# Design review: a minibinder against a bacterial metal-dependent hydrolase

The target was a bacterial metal-dependent hydrolase.

Target sequence: MSGLPYLNHYSASLVEKIQTMLHQGKVQTYLDAKYPEKHNCNNDKQLRDYVMDIKNQYLKKSAPINKIQFDSKLHVVKNALGTHTYVSRVQGNKLKSKNELRVSSIFKEAPEAFLRMIVVHELAHVKELDHNKAFYKLCCHMLPEYHQIEFDTRVYLTLLEHASKKNSSQSHSGKSNVNQSHASKSNHASKNKNKQVD

Starting binder sequence: MKKPIEFKKLRKKAGKQHMEFMEEFDEMDEKLEKKVKKAMKKGGGSEEDKKEVERLLRKSQENMRKLMDKFAVKMFLMFVEAIDQ

Modelled complex:
Amino acid sequence: MSGLPYLNHYSASLVEKIQTMLHQGKVQTYLDAKYPEKHNCNNDKQLRDYVMDIKNQYLKKSAPINKIQFDSKLHVVKNALGTHTYVSRVQGNKLKSKNELRVSSIFKEAPEAFLRMIVVHELAHVKELDHNKAFYKLCCHMLPEYHQIEFDTRVYLTLLEHASKKNSSQSHSGKSNVNQSHASKSNHASKNKNKQVD
Amino acid sequence: MKKPIEFKKLRKKAGKQHMEFMEEFDEMDEKLEKKVKKAMKKGGGSEEDKKEVERLLRKSQENMRKLMDKFAVKMFLMFVEAIDQ
């Protein structure tokens, strides 16, 4: 398998470039520079407040959502993120339940932009079941940079998977020099949450 | 080392280019709507005409996805190049 699972539908030249950037540590640099802001959603209550703030701003008259939670068992389908059915396939036929919004626990430690993209994606399904033009126009209405952030989320998940494989490989190979390639801990603690500029 | 990159300015530029790509998509979608309306007039609503309309709509969704993916990749490469400077 020569591809990157979250990016396997993109050109081979793009995949090769991202693989090179992973080995050079440049993916981490790119993500840290572009997405420095963290979020404070660490539990279902905090997630509900976050989701409801967006829902009340953009979808005030839409159907209520009865359950909003992080889900540690929710599998991110590697080739279906954002434009596809990755979340709905992992959830099985649960997408028919308009009263429920679930976010993979992997987003607890993600930059705020990636959490926002996933929440916006799921909120758009309150009005648009299919990934049609109306769905994406609603996503971009709630989050103008939606498509850029969706792609960068795939890059982020690719980075997390690379870091996981590197740790396993180091463990097996006996290499002890585990120095600067910790992707999951690269989020510098930002003193300032510049929400108005982002 | 080089001076800090002004990512806020780059993000604003990328957002503007995103809107331009969305306008391009709207133009393409309008052309599809004209083809769908023309197909419906000729066919008179038969089952074959309905299947052709569904095929055109699926093709439109595929083209929309490809355009949005192309734009996202363009913005990614632009930001990567800016970081390498």
């Amino acid at each position: 398998m020569s591809g990157l699972p979250y990016l396997n539908h993109y050109s081979a030249s793009l995949v090769e470039k991202i693989q090179t950037m992973l080995h050079q540590g440049k993916v981490q640099t790119y993500l840290d520079a572009k997405y420095p802001e963290k979020h404070n959603c660490n539990n279902d209550k905090q997630l509900r407040d976050y989701v409801m703030d967006i829902k009340n701003q953009y979808l005030k008259k839409s159907a209520p959502i009865n359950k909003i939670q992080f889900d540690s068992k929710l599998h991110v389908v590697k080739n279906a993120l954002g434009t596809h059915t990755y979340v709905s396939r992992v959830q099985g036929n649960k997408l028919k339940s308009k009263n429920e919004l679930r976010v993979s626990s992997i987003f607890k430690e993600a930059p705020e932009a990636f959490l926002r993209m996933i929440v916006v994606h799921e909120l758009a399904h309150v009005k648009e079941l299919d990934h049609n033009k109306a769905f994406y126009k609603l996503c971009c209405h709630m989050l103008p940079e939606y498509h850029q952030i969706e792609f960068d989320t795939r890059v982020y998940l690719t980075l997390l998977e690379h870091a996981s494989k590197k740790n396993s490989s180091q463990s097996h190979s006996g290499k002890s020099n585990v120095n600067q390639s910790h992707a999951s801990k690269s989020n510098h603690a930002s003193k300032n949450k510049n929400k108005q500029v982002d | 080392m080089k001076k800090p990159i002004e990512f806020k300015k780059l993000r604003k530029k990328a957002g503007k280019q995103h809107m331009e790509f969305m306008e391009e998509f709207d133009e393409m979608d309008e052309k599809l709507e004209k083809k769908v309306k023309k197909a419906m007039k000729k066919g008179g609503g038969s089952e074959e005409d309905k299947k052709e309309v569904e095929r055109l709509l699926r093709k439109s969704q595929e083209n929309m996805r490809k355009l949005m993916d192309k734009f996202a990749v363009k913005m990614f490469l632009m930001f990567v190049e800016a970081i390498d400077q």

All structures and effects on binding described here were computed, and none was measured.

## 1. Positions 7, 36 and 69

The first candidate changed F to M at position 7, V to F at position 36 and D to K at position 69. It ranked worse than the starting design, which remained the reference. Binder D69 had hydrogen-bonded to target Y10, whereas K69 only grazed it. The binder's hold on target A33 also loosened with M7, and position 36 stayed clear of the target. The lost hydrogen bond was a plausible cause, though the mutations were not separated.

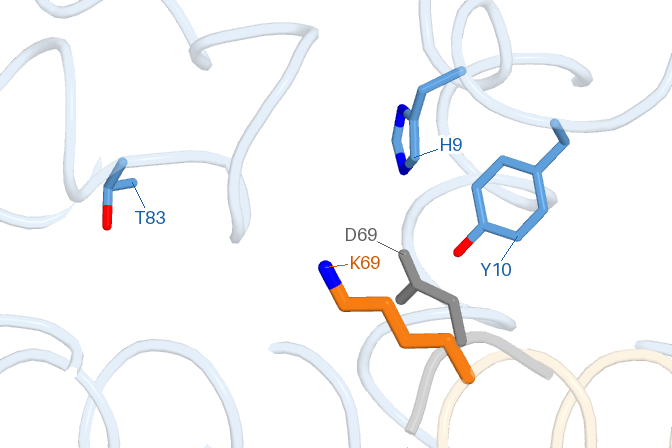
D to K at binder position 69 near target H9, Y10 and T83, with the old side chain gray, the new one orange and target residues blue. Dashes in these pictures mark polar contacts in a single prediction; the description keeps to bonds found in a majority of the models.

## 2. Positions 64, 76 and 79

With M to L at position 64, F to V at position 76 and F to H at position 79, predicted binding was greatly reduced, and the binder could not be placed reliably. In the reference, binder F76 filled a hydrophobic patch formed by target L14, I18, M21, Y30 and F151. Binder F79 lay against target Y30 and K34, and binder M64 against target K133. Shrinking F76 probably left that patch poorly filled, but the other mutations may have contributed.

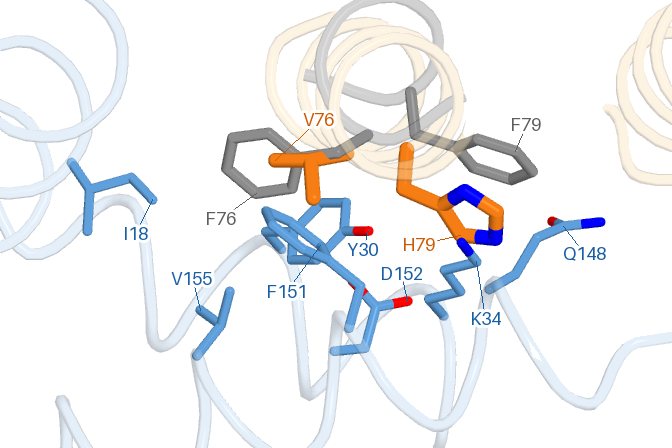
F to V at binder position 76 and F to H at 79, overlaid on the reference pose near target I18, Y30, K34 and F151.

## 3. Position 61

Changing Q to E at position 61 left predicted binding essentially unchanged, and the reference was kept. Binder Q61, in the second helix, had no lasting contact with the target, and E61 merely brushed target H131. This peripheral site appeared to tolerate a negative charge without profiting from it.

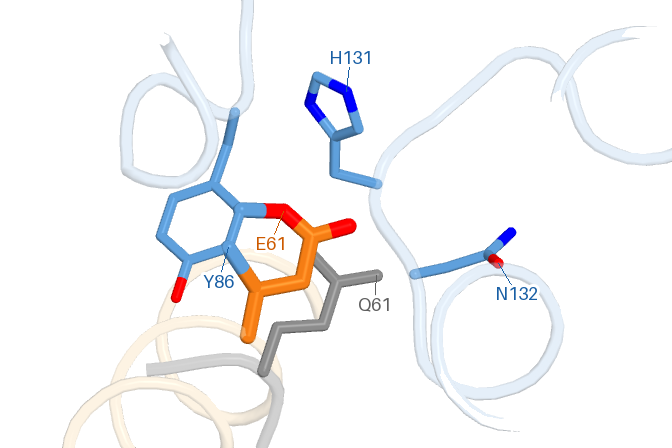
Q to E at binder position 61 near target Y86, H131 and N132.

## 4. Positions 11, 22 and 72

This candidate combined R to H at position 11, M to R at position 22 and A to P at position 72. It ranked far worse and yielded no dependable complex. Binder R11 had lightly touched target K34 and E145, while binder M22 and A72 had rested on target K137 and F151, respectively. Proline could have disrupted the second helix, and an arginine could have been repelled by target K137, but neither explanation was tested alone.

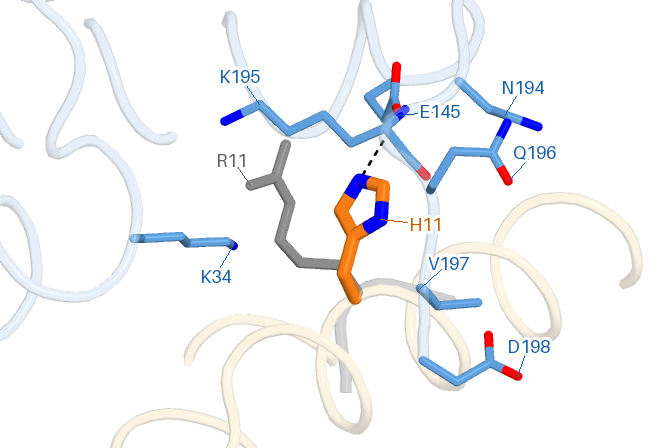
R to H at binder position 11 near target K34 and E145.

## 5. Position 80

Replacing V with L at position 80 gave what was expected to be a weaker binder. Binder V80 sat against target M21 and Y30, and leucine kept both contacts while also reaching target K17. The contacts alone did not explain the decline, although the compact valine may simply have fitted better.

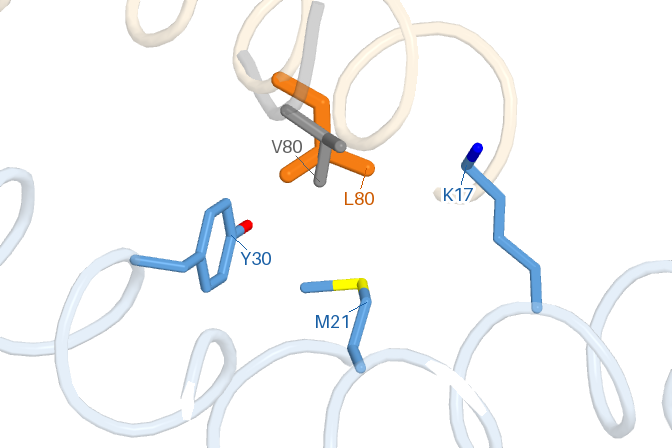
V to L at binder position 80 near target K17, M21 and Y30.

## 6. Positions 8, 73 and 84

The mutations K to L at position 8, V to A at position 73 and D to K at position 84 together reduced predicted binding. Binder V73 had touched target Y10, L14 and F151, but alanine retained only L14. Binder K84 lost the salt bridge that aspartate had made with target K26, while position 8 remained outside the interface. The binder also moved, breaking its D69 hydrogen bond to target Y10. Any of these losses could have mattered.

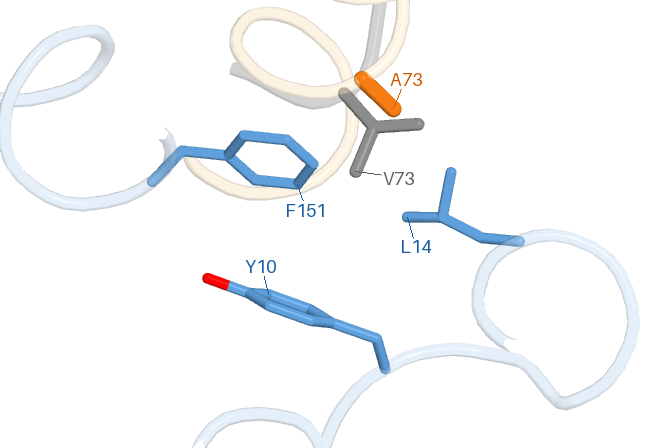
V to A at binder position 73 near target Y10, L14 and F151.

## 7. Position 72

A candidate with A to G at position 72 ranked better and became the reference. Binder A72 had pressed against target F151, which glycine scarcely reached. In the first helix, binder D26 and M28 gained backbone hydrogen bonds to target K133, while binder D29 lost its salt bridge there. Glycine usually destabilizes helices, so the gain was not obvious from the chemistry. Removing the methyl group may have let the binder settle more comfortably around target F151.

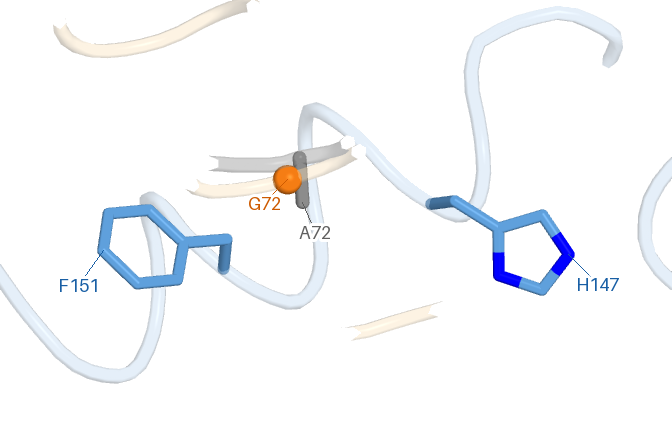
A to G at binder position 72 near target H147 and F151.

## 8. Positions 21, 57 and 73

Next came F to A at position 21, L to A at position 57 and V to I at position 73. Predicted binding fell sharply, and the binder's placement became uncertain. Binder F21 had leaned on target H147, whereas binder L57 had no persistent target contact. The two alanines may have weakened the binder's own core, or isoleucine may have crowded target Y10, L14 and F151.

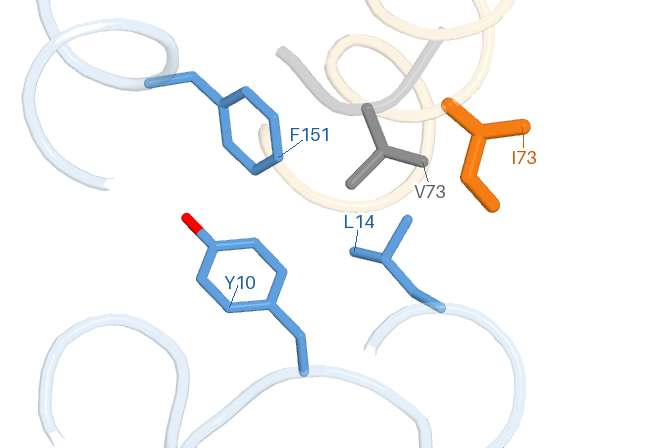
V to I at binder position 73, overlaid on the reference pose near target Y10, L14 and F151.

## 9. Positions 15, 61 and 68

With G to A at position 15, Q to D at position 61 and M to W at position 68, predicted binding was improved, and all three were carried into the new reference. Binder A15 did not engage the target but may have steadied the first helix. Position 61 traded contact with target T85 for slight contact with H131 and N132. Binder W68 kept methionine's contact with target H147, offering it a broad aromatic surface, but lost target Y136. Binder D26 and D29 both gained salt bridges to target K133. No single mutation could be credited.

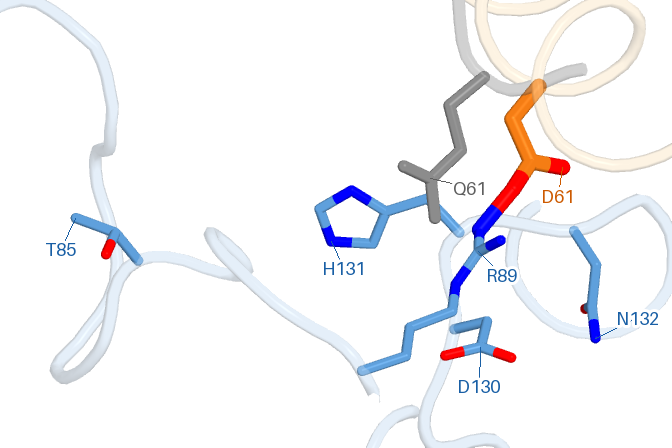
Q to D at binder position 61 near target T85, H131 and N132.

## 10. Position 69

The single mutation D to R at position 69 ranked worse. Binder D69 lay near the similarly charged target E150, so a positive residue might have seemed a better match. Arginine rested against target H9 and Y10 but gave up the hydrogen bond to Y10, as lysine had in candidate 1. That bond apparently outweighed any relief of repulsion.

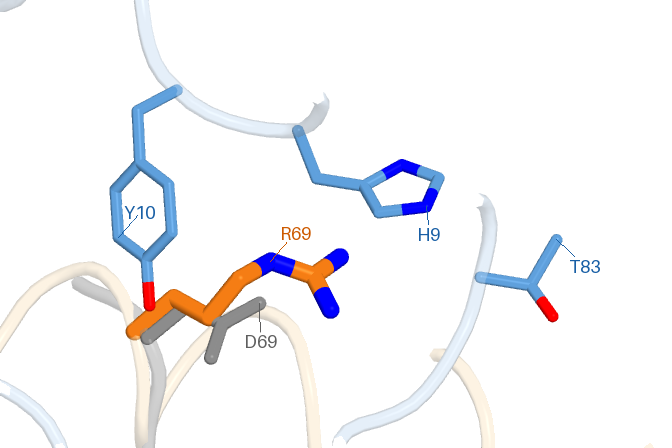
D to R at binder position 69 near target H9, Y10 and T83.

## 11. Position 84

After a change of D to N at position 84, the candidate was expected to be a much weaker binder. Asparagine, at the end of the second helix, still touched target K26 but could not form the salt bridge. Binder F25 also lost contact with target Y136. Because the two side chains are similar in size, the result pointed to the importance of the negative charge.

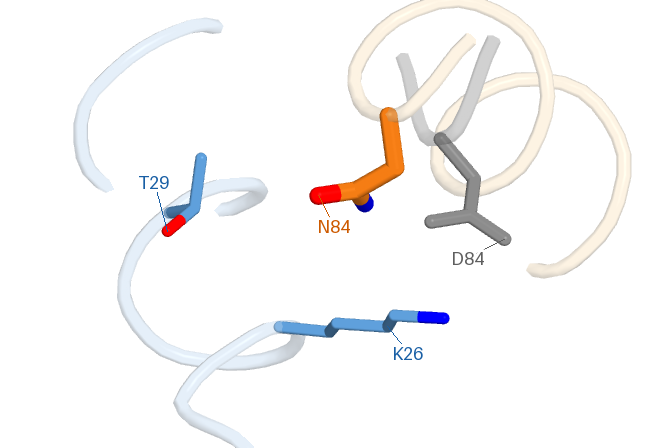
D to N at binder position 84 near target K26 and T29.

## 12. Positions 6, 18 and 65

This candidate carried E to K at position 6, H to N at position 18 and R to M at position 65, and it ranked far worse. Position 6 stayed away from the target. Binder N18 replaced histidine's faint contacts with a hydrogen bond to the backbone of target P144, and position 65 exchanged a glancing contact with target Y136 for a firmer one with H9. However, the binder shifted, and its F25 and D29 both let go of target K133, which may have outweighed those gains.

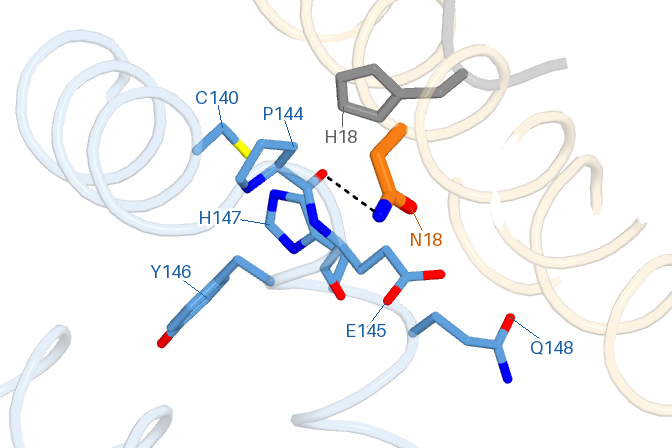
H to N at binder position 18 near target C140, P144 and H147.

## 13. Position 77

Predicted binding was greatly reduced by L to Y at position 77. Binder L77 had lain along target K17, which tyrosine hardly met. The binder repositioned, losing the contact of its F7 with target A33 and the salt bridge of its D26 with target K137. The larger ring probably could not be accommodated in the original orientation.

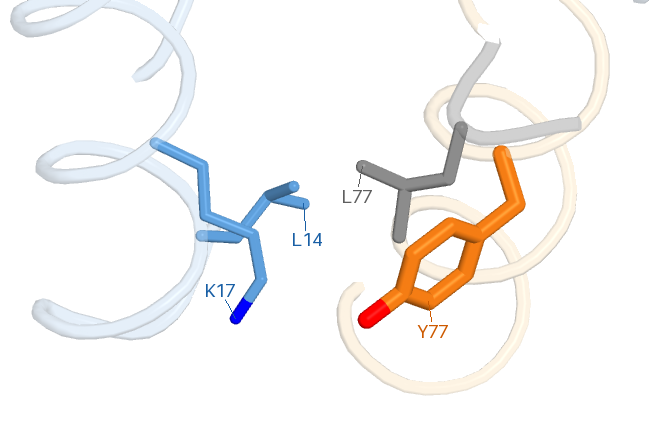
L to Y at binder position 77 near target L14 and K17.

## 14. Position 73

On its own, V to A at position 73 ranked far worse. Binder A73 still reached target L14 and F151 but lost Y10, as it had in candidate 6, and binder I83 parted from target A33. Alanine was probably too small to span this hydrophobic site.

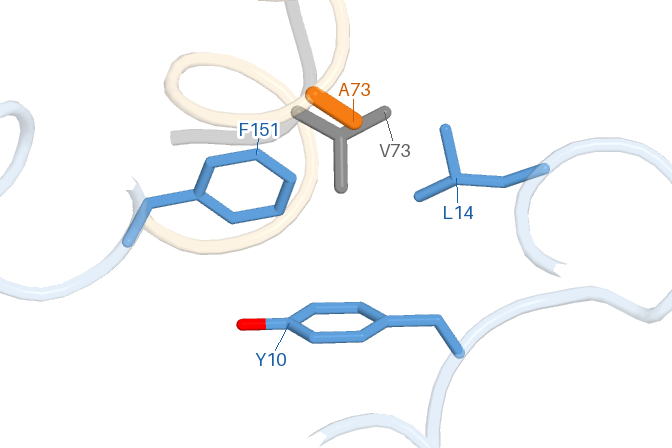
V to A at binder position 73 near target Y10, L14 and F151.

## 15. Positions 7, 69 and 79

Combining F to M at position 7, D to E at position 69 and F to Y at position 79 gave a candidate expected to be a far weaker binder. Binder position 7 switched from target A33 to K34, and binder Y79 kept the contacts with target Y30 and K34. Binder E69 preserved the charge but lost the hydrogen bond to target Y10. Side-chain length may therefore have mattered at 69, though this mutation was not isolated.

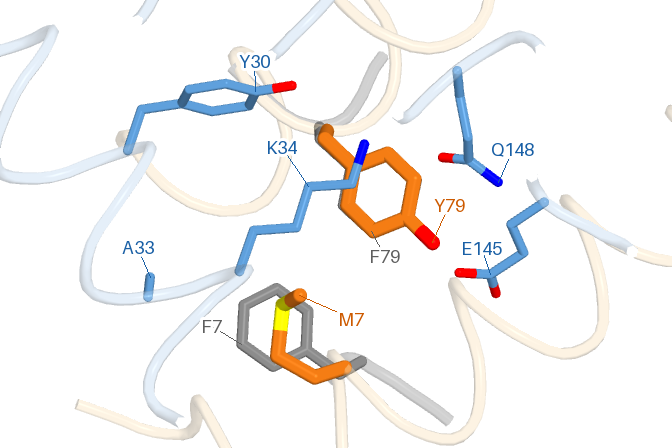
F to Y at binder position 79 and F to M at 7, near target Y30, A33 and K34.

## The final design and what the target favored

Candidate 9 was the best overall, ranking far better than the start with a confidently predicted interface. It carried G to A at position 15, Q to D at 61, M to W at 68 and A to G at 72.

Final binder sequence: MKKPIEFKKLRKKAAKQHMEFMEEFDEMDEKLEKKVKKAMKKGGGSEEDKKEVERLLRKSDENMRKLWDKFGVKMFLMFVEAIDQ

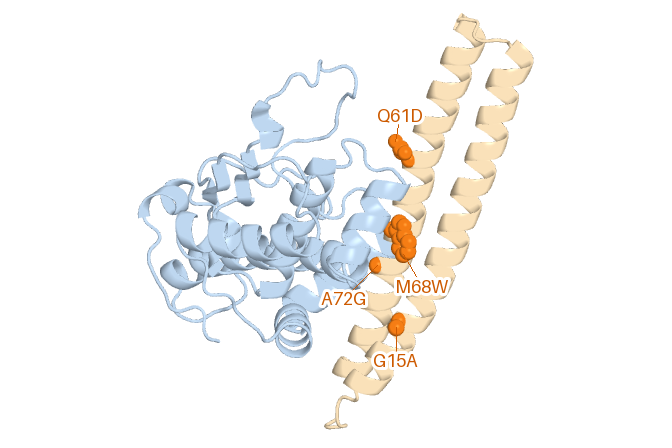
The final complex, with the target pale blue, the binder pale orange and side chains that differ from the start shown as orange spheres.

The predictions favored a closely fitted hydrophobic face on the binder's second helix. Binder F76 covered the target patch of L14, I18, M21, Y30, F151 and V155, with binder F79 and I83 beside target Y30, although none of these three was varied alone. Single mutations supported valine at binder positions 73 and 80, leucine at 77 and glycine at 72. Binder W68 suited target H147, but was only tested alongside other mutations.

Around this face, the predictions favored acidic binder residues: D84 for target K26, D69 for the hydrogen bond to target Y10, and the untested D26 and D29 for the target lysine pair K133 and K137. They argued against removing the charge at binder position 84, replacing the aspartate at 69, shrinking 73 or enlarging 77 and 80.